Engineer: The target is a type VI secretion system amidase immunity protein from Xenorhabdus.

Target sequence: MKRLLLPLFLIPFFSYAAHANINKTAETYCDLFGKASVDAFKTNDSPDVIAQRVFSKLNYKGFDLKEIHSNKDEFIASIKQTVTEVRKNKRTFPNNQNFDESLDKSVKACKEKTRHALSQSIK

Starting binder: FDDLDDEIEKKLEEIAKEDGGENEKELQELFPKFLAILWIYPLLSAFARQVKEKKKDDKDDKDAEEELEELEEREEEAEKELKEILEELKKLQ

Co-folded model of the target and the binder:
């Protein structure tokens, strides 16, 4: 109970903390898809193996999928779709560095768009 | 969105099978854009549906109406980006 109460003069700081939670959520979500993509490109692990590994990391980080209105089955399906698409396009990227540079654009765009959507939902 | 998603997936695969890697740079620019939208669009759709349910319970909720309009705008932007990716892929064929 007492840890849920903020001093009145920290009200501006409370608004700042809400924005920090949005950023952390967006970073975690998008970084997990990035990890799945790296695993898909650099390993031969099955989509199922990669999805379970990424889901285990999501749980280790304590990420609650309800915060993004999702669930385990939807998340695993999305990761498996990502793995499949990366592998279908593996030959488009001649080496690991080229893939990593392109993937960084995907992850950054994901973080910006997810943060924006979360900001609208928190209102 | 599903039809655009499926068509883009098909064209990416078709163009990647073409010899010589002539379109390598263009594919390297288009695929990461497509990938980001694959991750985001379901999230936008889920948020919009949830706000629509909230609005059904309180039709005078102006904050929910504004939130829905902004989310629908983001969905439309994502669909427009997919259409642009598809048009660029068609130019490579």

Analyst: All structures and binding effects here are computational predictions, not measurements.

Engineer: The first step changes binder proline 32 to alanine, in helix 2. The proline rests against target Ser102, and its backbone hydrogen-bonds to Ser106. What happens?

Analyst: Predicted affinity is much higher, and this becomes the parent. Ala32 keeps the backbone bond but loses the Ser102 contact, while binder Ala16 gains contact with target Arg91. Removing a proline probably relieves strain in the helix.

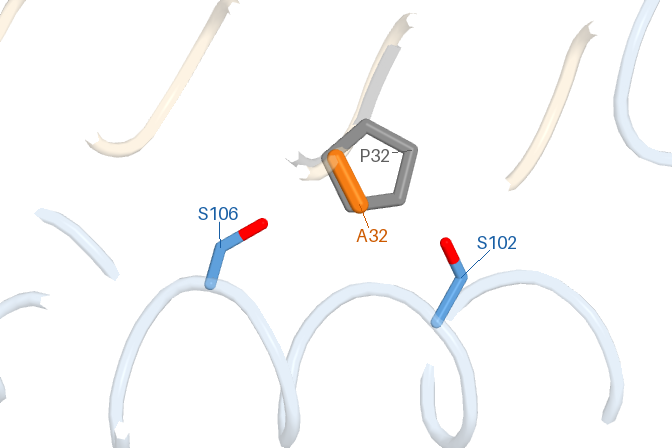
Proline 32 to alanine, with the old side chain gray, the new one orange, and target Ser102 and Ser106 blue. Here and below, any dashes link polar atoms that lie close in one sampled model; the text counts only contacts that most of the models share.

Engineer: Next come alanine 16 to serine, leucine 27 to phenylalanine and glutamate 67 to methionine, one in each helix. Ala16 touches target Arg91, Leu27 grazes Thr92, and Glu67 meets Gln120 and Ser121.

Analyst: Together they are expected to reduce affinity, so the parent stays. The binder shifts: Ser16 bonds to the backbone of target Gln120, Phe27 has no stable partner, and Met67 meets target Asn89, Arg91 and Thr92. No single replacement can be blamed.

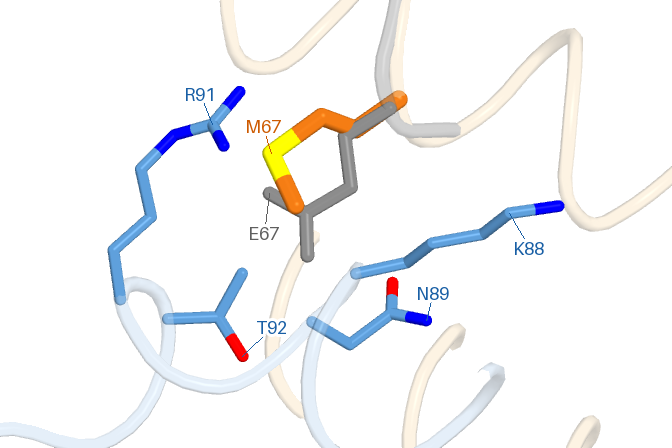
Glutamate 67 to methionine near target Asn89, Arg91 and Thr92, with the old binder overlaid on the new pose.

Engineer: What about glutamate 13 to alanine? This helix 1 residue lies against target Lys88.

Analyst: Predicted affinity is much lower. Ala13 only brushes target Asn89, and binder Ala16 loses target Arg91. The glutamate's reach and negative charge may both suit the lysine.

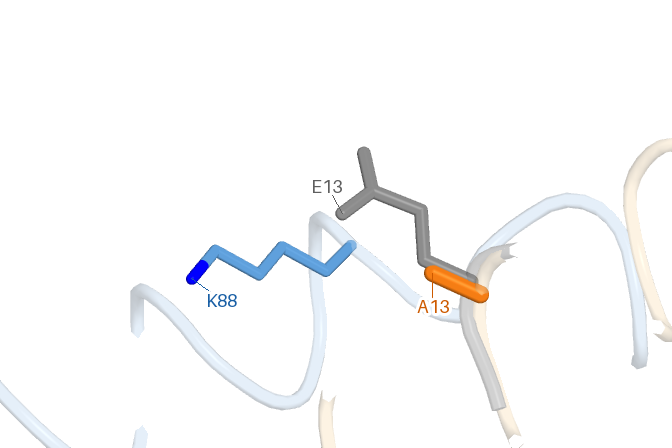
Glutamate 13 to alanine beside target Lys88.

Engineer: And phenylalanine 31 to methionine, in helix 2? The ring sits among target Glu85, Val86, Asn89 and Phe93.

Analyst: That is predicted to diminish binding greatly. The binder docks differently, with Met31 against target His69 and Ala117. A flexible chain may be a poor substitute for the flat ring at the original site.

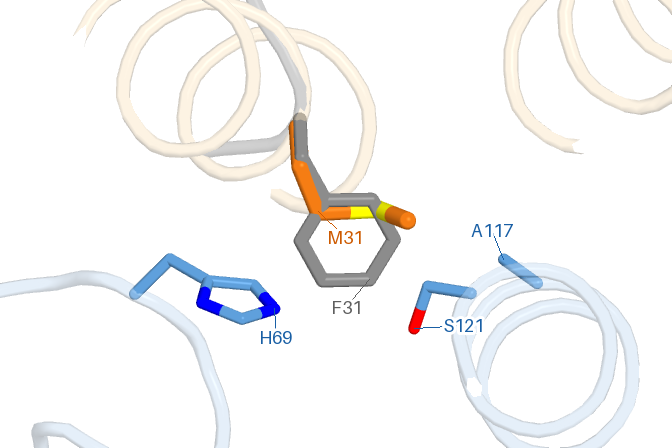
Phenylalanine 31 to methionine near target His69, Ala117 and Ser121, with the old binder overlaid on the new pose.

Engineer: Also in helix 2, take glutamine 28 to arginine. The glutamine touches target Thr92 and Phe93, and hydrogen-bonds to Asn98 and the Thr92 backbone.

Analyst: It is far less likely to bind, by the model. Arg28 touches target Phe93 and Asn98, and its backbone bonds to Ser102, but both glutamine bonds disappear. That loss, with packing lost elsewhere, seems to outweigh gains such as a salt bridge from binder Arg49 to target Glu74.

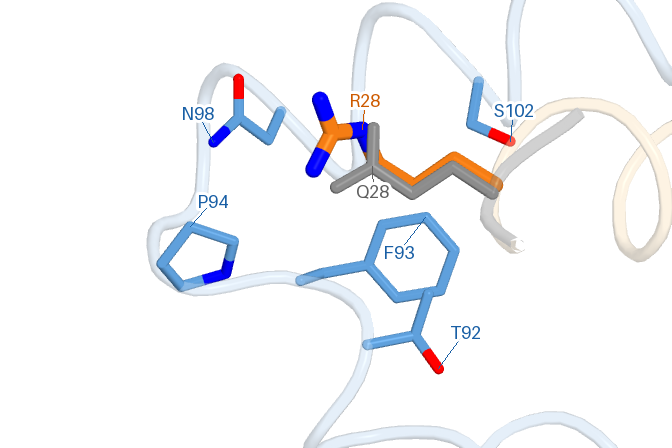
Glutamine 28 to arginine among target Thr92, Phe93, Asn98 and Ser102.

Engineer: How does phenylalanine 31 to lysine fare, replacing the ring beside target Val86 and Phe93?

Analyst: Predicted affinity is far lower. The binder adopts another pose, where Lys31 touches target His69. A charge is probably unwelcome between those two hydrophobic residues.

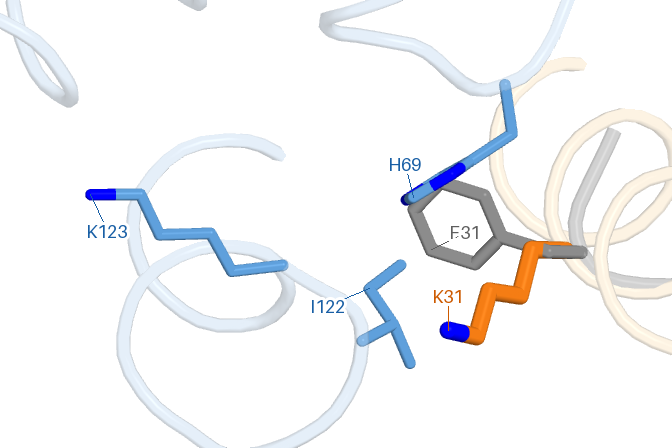
Phenylalanine 31 to lysine near target His69, Ile122 and Lys123, with the old binder overlaid on the new pose.

Engineer: What of glutamine 28 to serine, replacing the amide that links target Thr92 and Asn98?

Analyst: It is expected to reduce affinity sharply, and no reliable bound arrangement emerges. Serine can form hydrogen bonds but is probably too short to span those partners.

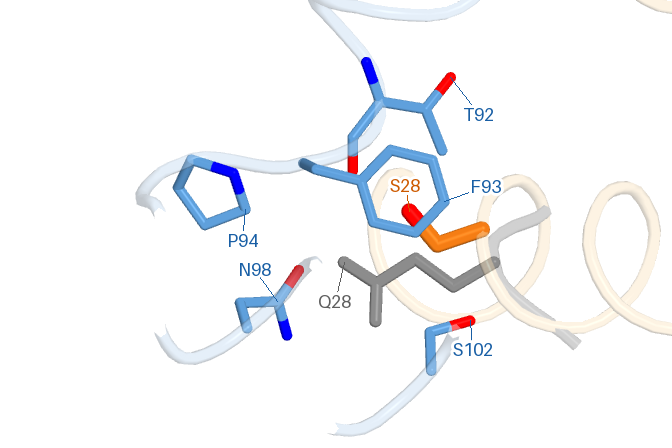
Glutamine 28 to serine, overlaid on the parent's pose near target Thr92, Phe93 and Asn98.

Engineer: The next step is phenylalanine 31 to arginine, where the ring meets target Glu85, Val86, Asn89 and Phe93.

Analyst: By the model, this is much less likely to bind, and its placement is uncertain. Arginine could in principle pair with Glu85, but hydrophobic packing appears to matter more here.

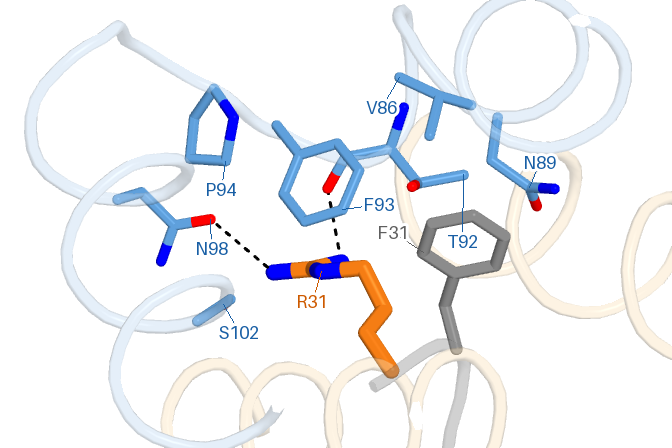
Phenylalanine 31 to arginine, shown with target Val86, Asn89 and Phe93.

Engineer: And glutamine 28 to methionine, at the position bonded to target Thr92 and Asn98?

Analyst: Predicted affinity is much lower, with no dependable pose. Methionine is about glutamine's size but lacks its amide, which suggests that filling the space is not enough.

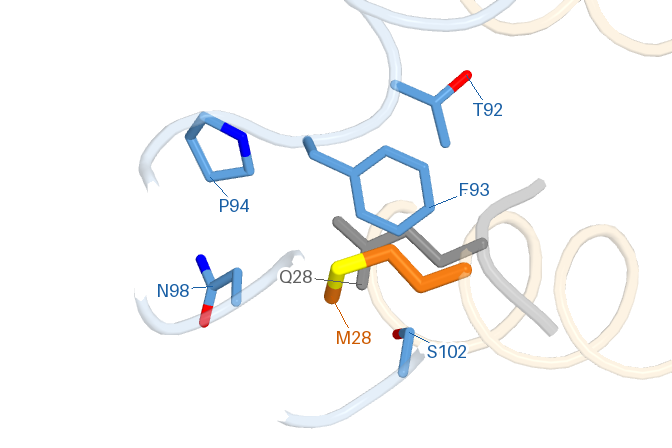
Glutamine 28 to methionine, shown with target Thr92, Phe93 and Asn98.

Engineer: What does glutamine 28 to tyrosine do at that same patch of target Thr92, Phe93 and Asn98?

Analyst: It is predicted to diminish binding greatly. Tyr28 bonds to the backbone of target Phe93 and touches Asn98, Phe99 and Ser102. However, the pose shifts, separating binder Ala16, Glu24 and Phe31 from target Arg91, Pro94 and Phe93, respectively. The bulky ring may gain its contacts at its neighbours' expense.

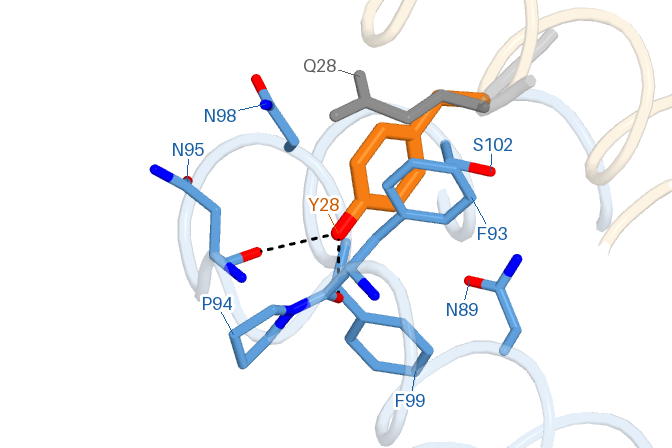
Glutamine 28 to tyrosine among target Phe93, Asn98, Phe99 and Ser102.

Engineer: Next door is leucine 27 to isoleucine. The leucine only grazes target Thr92.

Analyst: That is expected to reduce affinity. Ile27 sits more firmly against Thr92, but binder Ala16 loses target Arg91. The contacts do not clearly explain the result.

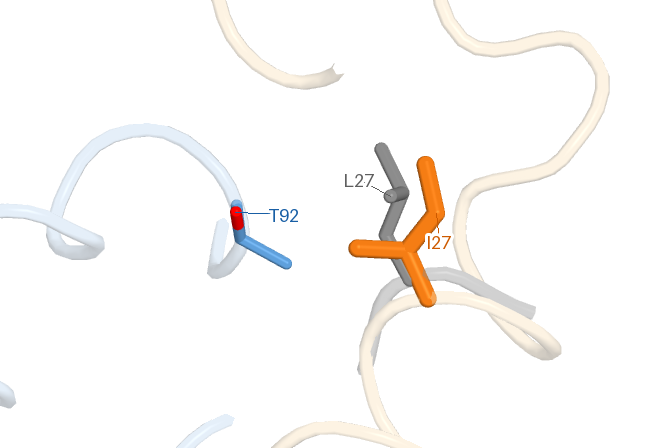
Leucine 27 to isoleucine beside target Thr92.

Engineer: How about phenylalanine 31 to tyrosine, adding a hydroxyl to the ring that touches target Glu85, Val86, Asn89 and Phe93?

Analyst: Predicted affinity is far lower. Tyr31 still touches Asn89 and Phe93 and now bonds to the backbones of Glu85 and Val86, while salt bridges appear elsewhere. These gains leave the outcome unexplained, though burying a hydroxyl may cost more than its bonds return.

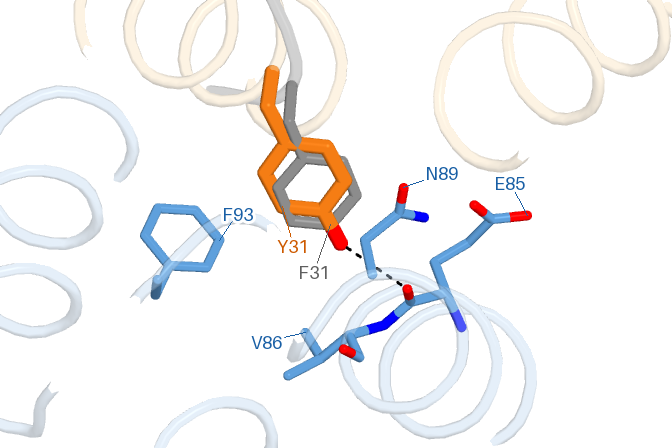
Phenylalanine 31 to tyrosine among target Glu85, Val86, Asn89 and Phe93.

Engineer: Consider leucine 35 to valine, in helix 2. The leucine lightly brushes target Ser37, Val86, Leu103 and Ser106.

Analyst: The model finds it much less likely to bind and cannot place it reliably. Valine is shorter and less comfortable in a helix, so leucine may fill space or steady the fold despite its light contacts.

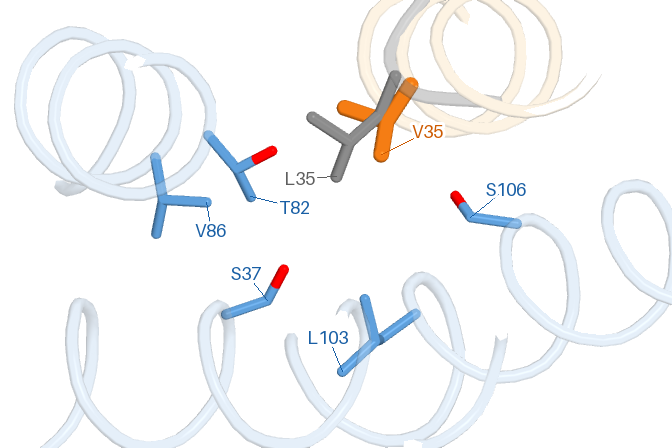
Leucine 35 to valine, overlaid on the parent's pose near target Ser37, Val86, Leu103 and Ser106.

Engineer: This step combines glutamine 28 to phenylalanine, isoleucine 40 to arginine and glutamine 50 to glutamate, all in helix 2. Gln28 bonds to target Thr92 and Asn98, Ile40 touches target Cys110, Lys113 and Thr114, and Gln50 meets target His69.

Analyst: The combination is expected to reduce affinity greatly, and it yields no trustworthy pose. Losing Gln28 could suffice, judging by its single replacements, so the other two cannot be assessed.

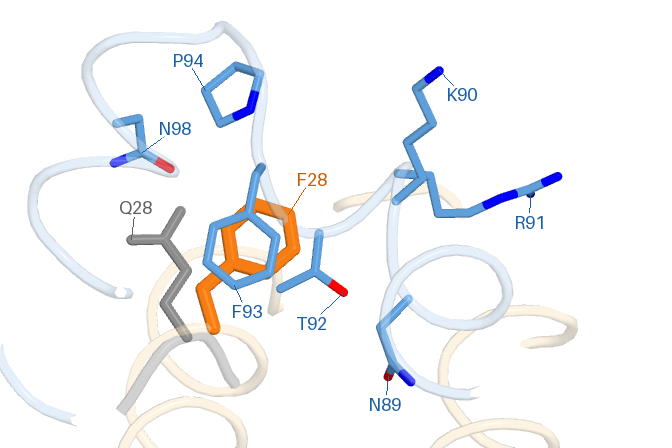
Glutamine 28 to phenylalanine, overlaid on the parent's pose near target Thr92, Phe93 and Asn98.

Engineer: What about phenylalanine 47 to methionine, farther along helix 2? This ring touches target Ile68, His69, Ala117, Leu118 and Ser121.

Analyst: It is predicted to boost binding and joins Ala32 in the new parent. Met47 keeps Ala117 and Leu118, and binder Arg74 gains contact with target His116. A slimmer, flexible hydrophobic chain may let the surfaces settle together better.

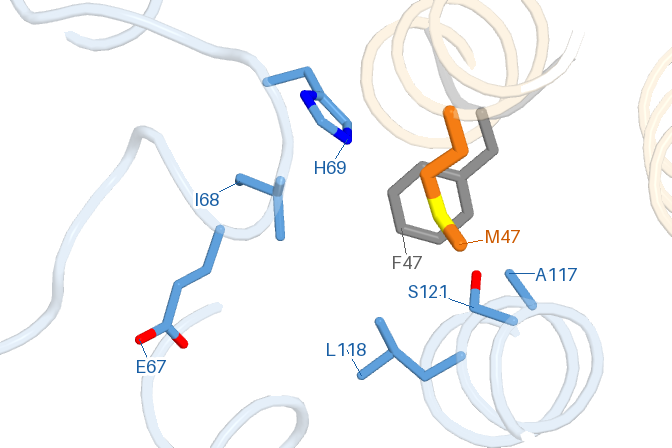
Phenylalanine 47 to methionine near target Ile68, His69, Ala117 and Leu118.

Engineer: On that parent come alanine 16 to serine in helix 1, plus glutamate 24 to phenylalanine and alanine 46 to tyrosine in helix 2. The old residues touch target Arg91, Pro94 and His69, respectively.

Analyst: Predicted affinity is higher, and all three are kept. Ser16 adds a backbone hydrogen bond to target Arg91, Phe24 lies against target Arg91 and Thr92, and Tyr46 covers target His69, Ser70 and Glu74. Binder Arg49 bonds to the His69 backbone, while binder Ile40 loses target Cys110. The rings may extend the packing at both ends of the interface, but no replacement earns individual credit, and Ser16 also appears in an unfavourable combination.

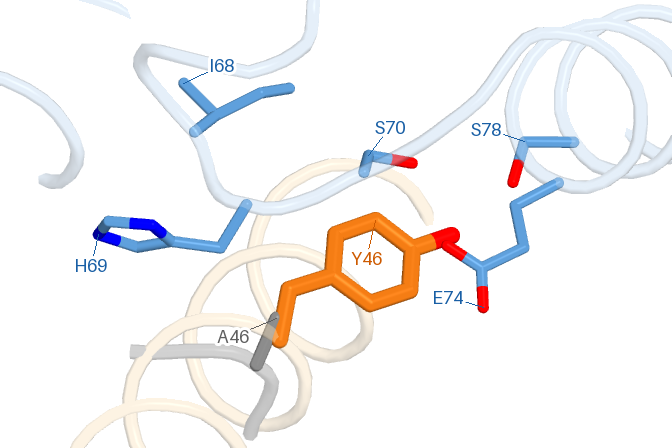
Alanine 46 to tyrosine beside target His69, Ser70 and Glu74.

Engineer: Which design is best overall?

Analyst: This last one, carrying Ser16, Phe24, Ala32, Tyr46 and Met47. Its predicted affinity is much higher than the starting binder's, and its interface is modelled with confidence.

Final binder: FDDLDDEIEKKLEEISKEDGGENFKELQELFAKFLAILWIYPLLSYMARQVKEKKKDDKDDKDAEEELEELEEREEEAEKELKEILEELKKLQ

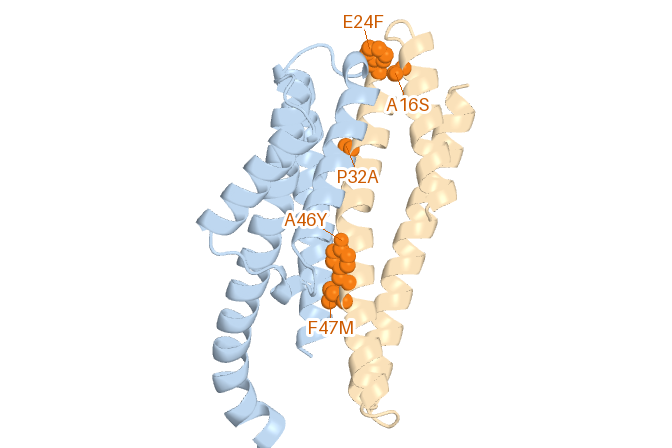
The final complex, with the target pale blue, the binder pale orange, and side chains that differ from the start as orange spheres.

Engineer: What does this target want from a binder?

Analyst: The predictions favour an interface carried by helix 2. They want glutamine at 28 to link target Thr92 and Asn98, phenylalanine at 31 against target Val86 and Phe93, and leucine at 35. Alanine is preferred to proline at 32, and methionine to phenylalanine at 47. In helix 1, Glu13 suits target Lys88, and Ser16, Phe24 and Tyr46 are favoured as a set.

Binder Trp39 nestles among target Phe33, Thr82, Val107 and Cys110, and binder Glu9, Arg49 and Glu81 form salt bridges with target Lys88, Glu74 and Lys113, though no step tests those positions.

The predictions argue against replacing the amide at 28, putting a charge, hydroxyl or flexible chain at 31, or shortening the side chains at 13 and 35. Extra contacts alone do not ensure higher predicted affinity.